The starting design is an antibody Fv modelled against a DUF6888 domain-containing protein from Nostocales. It sits along the target's strands, with VH reaching across to a neighbouring helix. Nothing here has been measured: every structure and outcome comes from computer prediction.

Target: MEPTPEQKTVMYRICQQLTKMYTPIYLVTTDTRTGDLIIIAGEEIEASISPEGKVSYESTEAEF

Starting design: VH: QVQLVQSGAEVKKPGASVKVSCKASGYTFTKYDMHWVRQAPGQGLEWMGETIIIFDLITYNEKFKGKATMTRDTSTSTAYMELSSLRSEDTAVYYCTILPSPLLDDAYWGQGTLVTVSS VL: DIVMTQTPLSLSVTPGQPASISCRSSQSLLTPSGEEELEWYLQKPGQSPKLLIYKVSNRASGVPDRFSGSGSGTGFTLKISRVEAEDVGVYYCFQSTHTQDTFGGGTKLEIK

This is the structural model for those sequences.
Amino acid sequence: MEPTPEQKTVMYRICQQLTKMYTPIYLVTTDTRTGDLIIIAGEEIEASISPEGKVSYESTEAEF
Amino acid sequence: QVQLVQSGAEVKKPGASVKVSCKASGYTFTKYDMHWVRQAPGQGLEWMGETIIIFDLITYNEKFKGKATMTRDTSTSTAYMELSSLRSEDTAVYYCTILPSPLLDDAYWGQGTLVTVSS
Amino acid sequence: DIVMTQTPLSLSVTPGQPASISCRSSQSLLTPSGEEELEWYLQKPGQSPKLLIYKVSNRASGVPDRFSGSGSGTGFTLKISRVEAEDVGVYYCFQSTHTQDTFGGGTKLEIK
């Protein structure tokens, strides 16, 4: 499943910021159930980007 | 406890700019996104945009693109909103706010900043 | 853009009587995950808005159980089972399901 143009743009900006923060990116993938783009980075950063580009912020169980 | 404290009221002339600050405390500043909401006198609430603080990623309400500039300073835990080329219709109370999200089942609002634009 | 339409624009309620406020969105707020980011806020005179309901039906901390929210898709309702004097103010629905977040136009509640 290919990311939407909106997802690509937002993903690019998030990845730029993560590298400025010296934060490793561990996973970038599409959740085929929802179409969301998932980025896992750093110690407990999990972000999702909807097909229209809406960002929501989730933790896998740790504080930032 | 989470607290958002905004800068004081401003009186400006048409054509000037204003920068409203929103100082956050009681939480890790990068944990929650910051929204800006305006309320013109006698009018309802109007969403202006949000800053995803950790990513410095901003979504503007299309109506305010080119009028509003949202920034943040993580070293001082402060969000900012600058309005340029002020006109009388920009007279309003401007709120910073943290709204519900996957990380927060609550909301926090600043006290509001009245910006008055008059000749 | 998503338009959020509230009805009525205002209402006068005798204390102790129920009140109902409707919010309708121009597009569905339902995501593939089944989440609907629909909130209700109360702005009392002279105050900042305060959260009443989030995700359609969840009461925020400290909100009395006489407030309840319901709905799905494009139609949402806030109910107050017994209106009290402290409930006076303007009620707003708000959606953040989509990238352009939108408030409804507001509903003024007064005591008769």

Numbering runs sequentially along each chain. Binder residues are marked VH or VL, and unmarked ones belong to the target.

VH supplies a hydrophobic loop, CDR-H2, whose VH Phe55 rests against Ile14, Leu18, Ala47 and Tyr57. The more polar CDR-L3 follows the target from Glu52 to Lys54, and VH Glu50 and VL Asp101 both form salt bridges with Lys54.

## Trial 1

Problem: VL Gly34, in CDR-L1, makes no lasting contact with the target. What happens with arginine in its place?

Solution: The design scores above the start and becomes the running best. The arginine forms a salt bridge with Asp36, hydrogen-bonds to Ser48 and the backbones of Ser48 and Lys54, and lies against Ser50. Neighbouring VL Ser33 also gains contacts. A long, positive side chain probably reaches polar partners that glycine leaves unused.

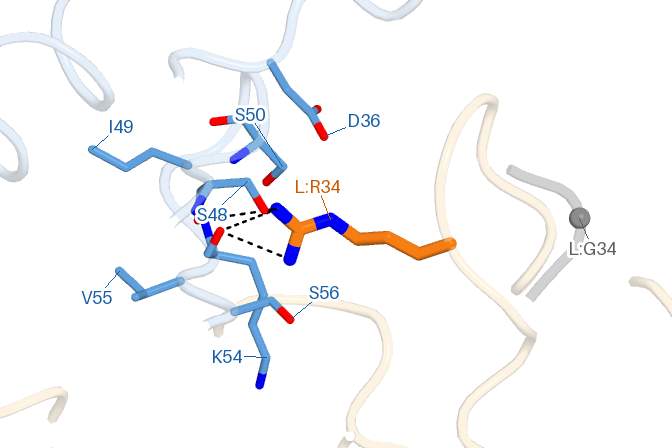
Arginine (new side chains orange) in place of VL Gly34 (old residues gray, here overlaid on the new pose), near Asp36, Ser48 and Lys54 (target blue). These views use one predicted model apiece and draw its polar contacts as dashes; only those that persist from model to model count as bonds in the text.

## Trial 2

Problem: VL Ser33 touches Thr34 and hydrogen-bonds to Asp36. VL Thr99 lies along Glu52, Gly53 and Lys54, with a backbone hydrogen bond to Glu52. How does the design fare with tyrosine in place of VL Ser33 and alanine in place of VL Thr99?

Solution: It scores far below the running best. The prediction settles on no reliable arrangement, so contacts cannot explain the result or single out either replacement.

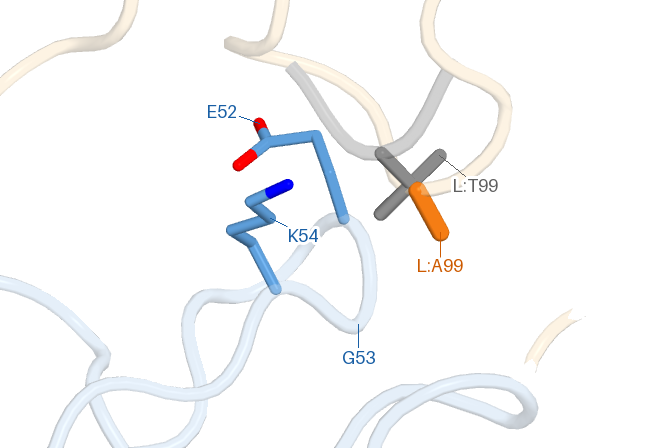
Alanine in place of VL Thr99, with Glu52, Gly53 and Lys54.

## Trial 3

Problem: VL Asp101, in CDR-L3, pairs with Lys54. What does tyrosine in its place do?

Solution: The result falls far below the running best. The ring touches Lys54, but the salt bridge goes, as does the backbone hydrogen bond between VL His98 and Lys54. Packing seems a poor substitute for charge here.

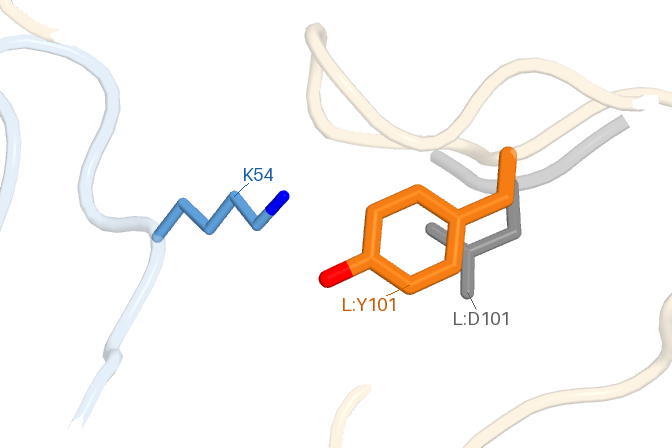
Tyrosine in place of VL Asp101, beside Lys54.

## Trial 4

Problem: VH Tyr32 only grazes Tyr57, while VL Arg34 bonds to Asp36, Ser48 and Lys54. What if isoleucine takes the place of each?

Solution: This pair scores far below the running best. VH Ile32 still grazes Tyr57, VL Ile34 loses touch with the target, and VH Lys31 gains a salt bridge with Glu44. Losing the arginine's polar bonds is a likely cause, though the replacements are not separated.

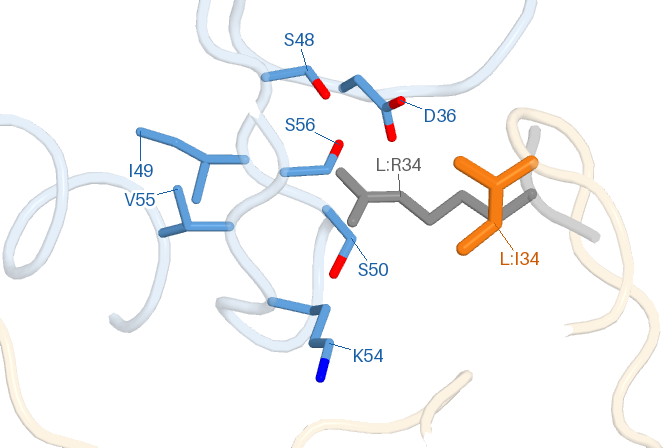
Isoleucine in place of VL Arg34, near Asp36, Ser48 and Lys54.

## Trial 5

Problem: Consider threonine in place of VH Tyr32, which brushes Tyr57, and proline in place of VL Asp101, a partner of Lys54. Where does that leave the design?

Solution: Far below the running best. Neither new residue keeps a stable contact, VL His98 loses its bond to Lys54, and packing on Tyr57 thins. The missing charge or proline's rigid backbone may matter, as may the lost VH ring.

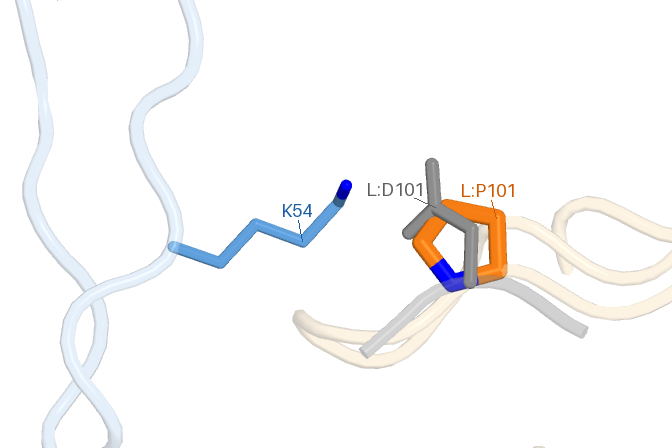
Proline in place of VL Asp101, near Lys54.

## Trial 6

Problem: VL Ser33 sits against Thr34 and hydrogen-bonds to Asp36. What follows from isoleucine in its place?

Solution: The design scores far below the running best and docks differently. The isoleucine now meets Ile14, Leu18, Ile45 and Tyr57, the patch used by CDR-H2. A small polar residue here may help hold the original orientation.

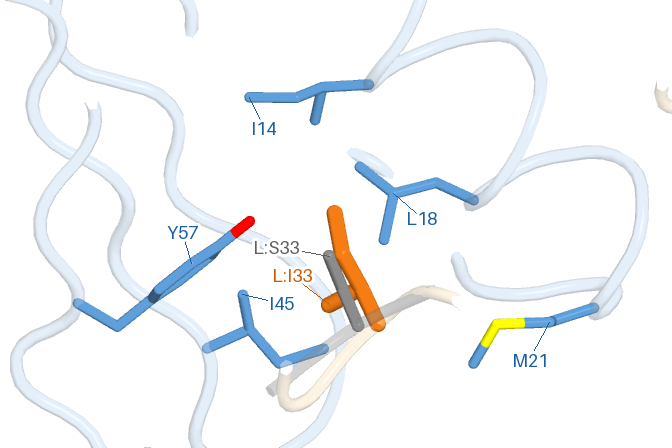
Isoleucine in place of VL Ser33 near Ile14, Leu18, Ile45 and Tyr57, with the old binder overlaid on the new pose.

## Trial 7

Problem: VH Ile54 rests on Tyr57, and VL Thr97 just brushes Lys54. What comes of leucine in place of VH Ile54 and serine in place of VL Thr97?

Solution: The pair scores above the running best, and both replacements are kept. The leucine holds Tyr57 and reaches Met21 and Phe64, while the serine makes no lasting contact. Branching farther from the backbone may suit this hydrophobic patch, but neither replacement is tested alone.

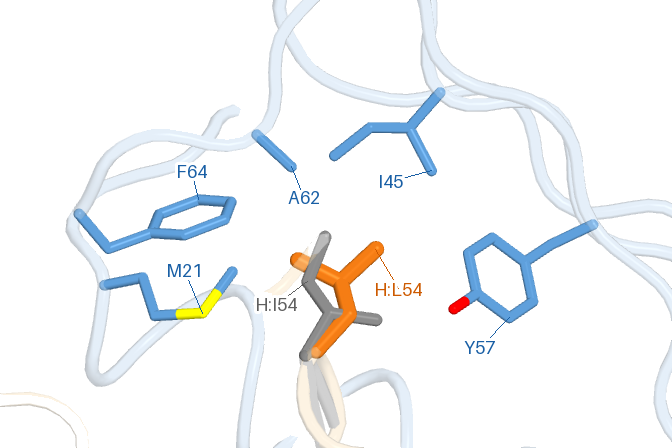
Leucine in place of VH Ile54, with Met21, Tyr57 and Phe64.

## Trial 8

Problem: VL Asp101 forms a salt bridge with Lys54. How does glutamate, one carbon longer, compare in its place?

Solution: It scores below the running best. The salt bridge survives, but VL His98 again loses its backbone hydrogen bond to Lys54. Length seems to matter as well as charge.

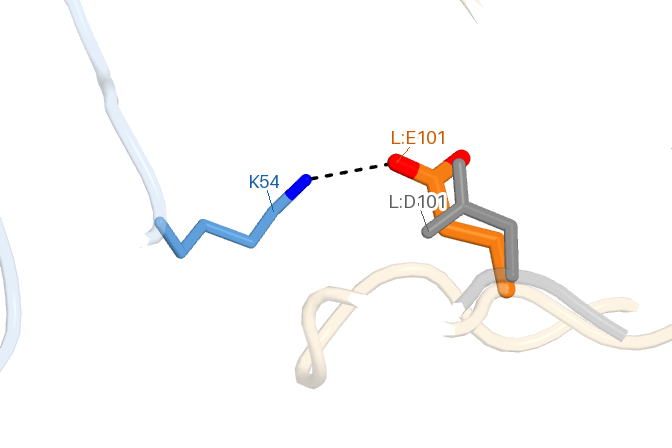
Glutamate in place of VL Asp101, beside Lys54.

## Trial 9

Problem: VL Arg34 links Asp36, Ser48 and the Lys54 backbone. What is the effect of threonine in its place?

Solution: The design lands far below the running best. Threonine, short and uncharged, holds none of those partners. Because this replacement comes alone, it ties the loss to this position.

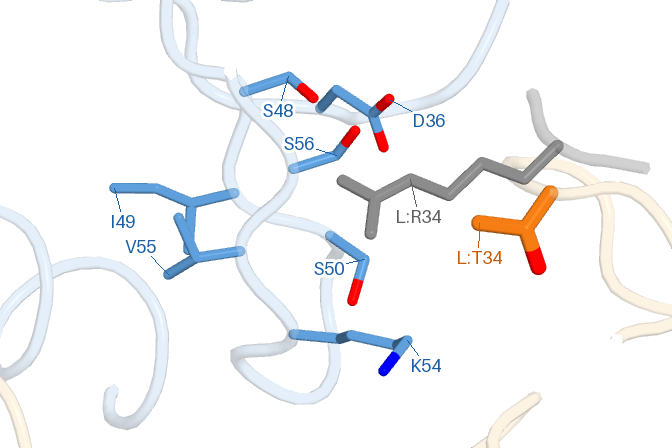
Threonine in place of VL Arg34, near Asp36, Ser48 and Lys54.

## Trial 10

Problem: VH Leu99, in CDR-H3, has no persistent target contact. What happens with methionine in its place?

Solution: The design scores about level with the running best, so leucine stays. Methionine does not engage the target either, which probably explains the tie.

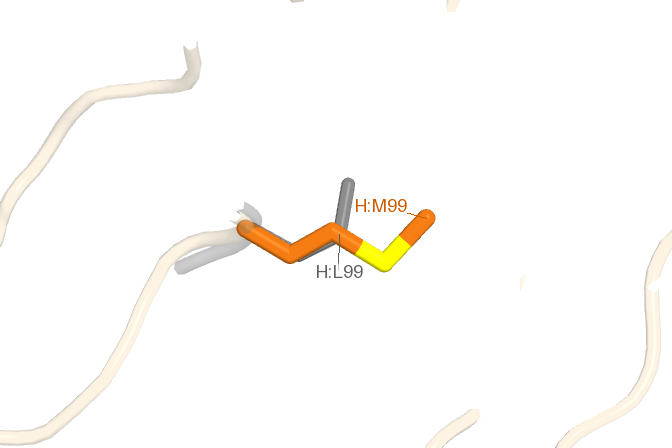
Methionine in place of VH Leu99, with no target residue close enough to draw.

## Trial 11

Problem: VH Phe55 nestles among Ile14, Leu18, Ala47 and Tyr57. What does tyrosine in its place, adding a hydroxyl, do?

Solution: It scores far below the running best. The ring trades Ala47 for Gln17, and VH Lys31 and VH Asp33 lose their hydrogen bonds to Tyr57. A hydroxyl is probably hard to accommodate in this nonpolar pocket.

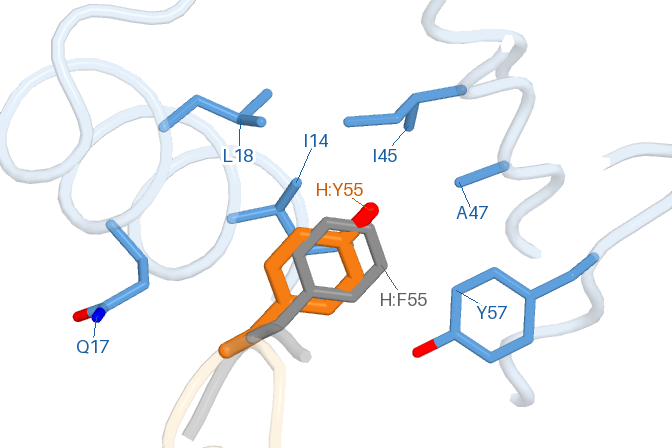
Tyrosine in place of VH Phe55, among Ile14, Gln17, Leu18, Ala47 and Tyr57.

## Trial 12

Problem: VL Pro32 skims Thr34, and VL Thr99 lines Glu52 through Lys54. What about tyrosine in place of VL Pro32 and serine in place of VL Thr99?

Solution: Together they score far below the running best. The tyrosine meets the target's Arg33 and Thr34, the serine keeps only Glu52, and VL Arg34 loses its hydrogen bonds to Ser48 and Lys54. Either a displaced CDR-L1 or threonine's missing methyl could be responsible.

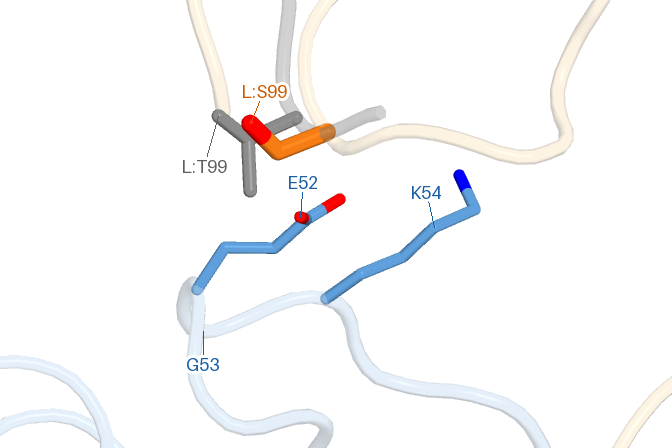
Serine in place of VL Thr99, with Glu52, Gly53 and Lys54.

## Trial 13

Problem: VH Asp33 touches and hydrogen-bonds to Tyr57, and VL Arg34 engages Asp36, Ser48 and Lys54. How do serine in place of VH Asp33 and histidine in place of VL Arg34 fare?

Solution: They come out far below the running best. The serine only grazes Tyr57, the histidine only grazes Ser56, and VH Glu50 loses its salt bridge. Histidine probably lacks arginine's reach and dependable charge, though the serine may contribute.

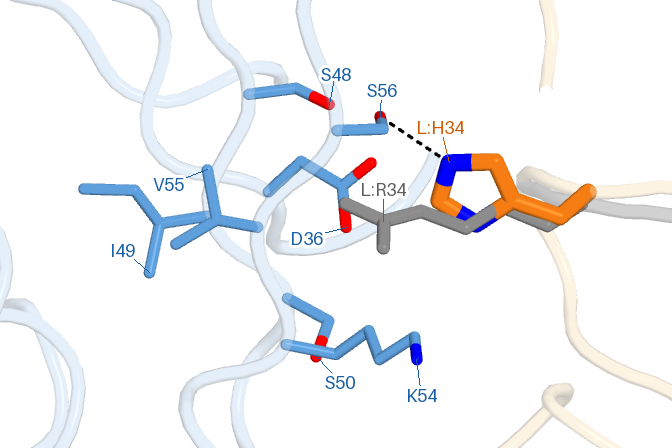
Histidine in place of VL Arg34, near Asp36, Ser48, Lys54 and Ser56.

## Trial 14

Problem: VH Thr30 hydrogen-bonds to the Ala62 backbone, and VH Asp33 to Tyr57. What results from arginine in place of VH Thr30 and glutamate in place of VH Asp33?

Solution: The design scores roughly even with the running best, and neither replacement is kept. The arginine lies against Phe64 and the glutamate against Tyr57, but both hydrogen bonds go, along with the VH Glu50 salt bridge. The contacts do not explain why this costs so little.

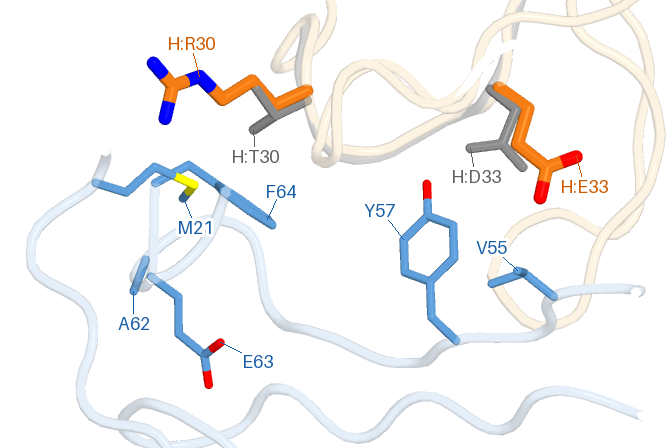
Arginine in place of VH Thr30 and glutamate in place of VH Asp33, near Tyr57, Ala62 and Phe64.

## Trial 15

Problem: Take isoleucine in place of VH Asp33, which bonds to Tyr57, and glutamine in place of VL Arg34, which bonds to Asp36, Ser48 and Lys54. What is the outcome?

Solution: The pair scores far below the running best. Isoleucine touches Tyr57 without a hydrogen bond, and glutamine finds no steady partner. Polarity without arginine's length and charge appears insufficient, although the isoleucine's share is unknown.

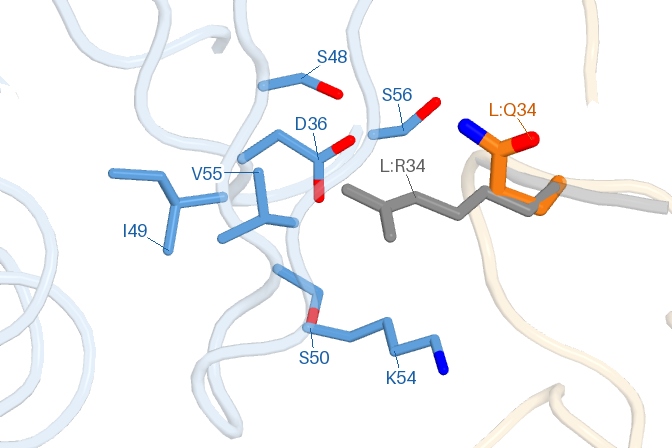
Glutamine in place of VL Arg34, near Asp36, Ser48 and Lys54.

## Trial 16

Problem: VH Leu103, in CDR-H3, lies against Tyr57 and Glu58. What does methionine in its place bring?

Solution: It scores above the running best and is kept. Methionine retains both contacts and extends to Ser59, while VH Pro102 settles against Glu58. The longer, flexible side chain probably follows this strand more closely.

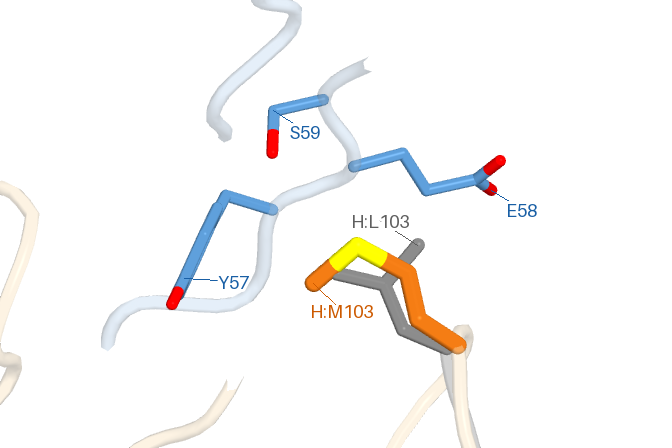
Methionine in place of VH Leu103, along Tyr57, Glu58 and Ser59.

## What the target wants

The best design overall carries VL Arg34, VL Ser97, VH Leu54 and VH Met103. It scores far above the start, with a confidently predicted interface.

Final design: VH: QVQLVQSGAEVKKPGASVKVSCKASGYTFTKYDMHWVRQAPGQGLEWMGETIILFDLITYNEKFKGKATMTRDTSTSTAYMELSSLRSEDTAVYYCTILPSPMLDDAYWGQGTLVTVSS VL: DIVMTQTPLSLSVTPGQPASISCRSSQSLLTPSREEELEWYLQKPGQSPKLLIYKVSNRASGVPDRFSGSGSGTGFTLKISRVEAEDVGVYYCFQSSHTQDTFGGGTKLEIK

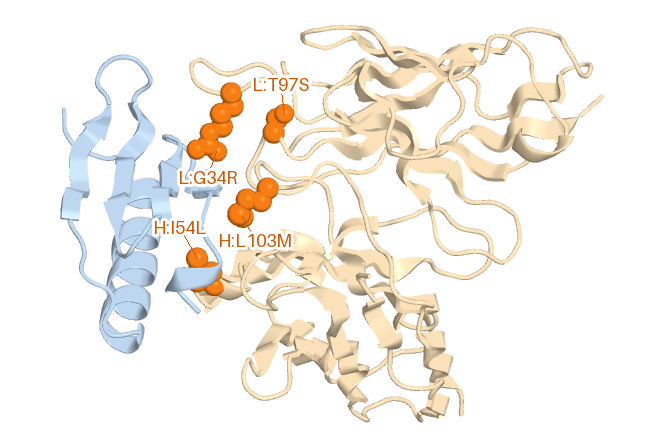
The final complex, with the target pale blue, the binder pale orange and side chains that differ from the start as orange spheres.

On the polar side, the predictions favor arginine at VL 34 to reach Asp36 and Ser48, a small hydrogen-bonding serine at VL 33, and a short acid at VL 101 facing Lys54. VL His98 and VL Thr99 line Glu52 through Lys54, though neither is tested alone.

On the hydrophobic side, they favor phenylalanine at VH 55 against Ile14, Leu18 and Ala47, probably leucine at VH 54 toward Tyr57 and Phe64, and methionine at VH 103 along Tyr57 to Ser59.

They argue against shorter, neutral residues at VL 34, hydrophobic bulk at VL 33, a longer or uncharged side chain at VL 101, and a hydroxyl on the ring at VH 55.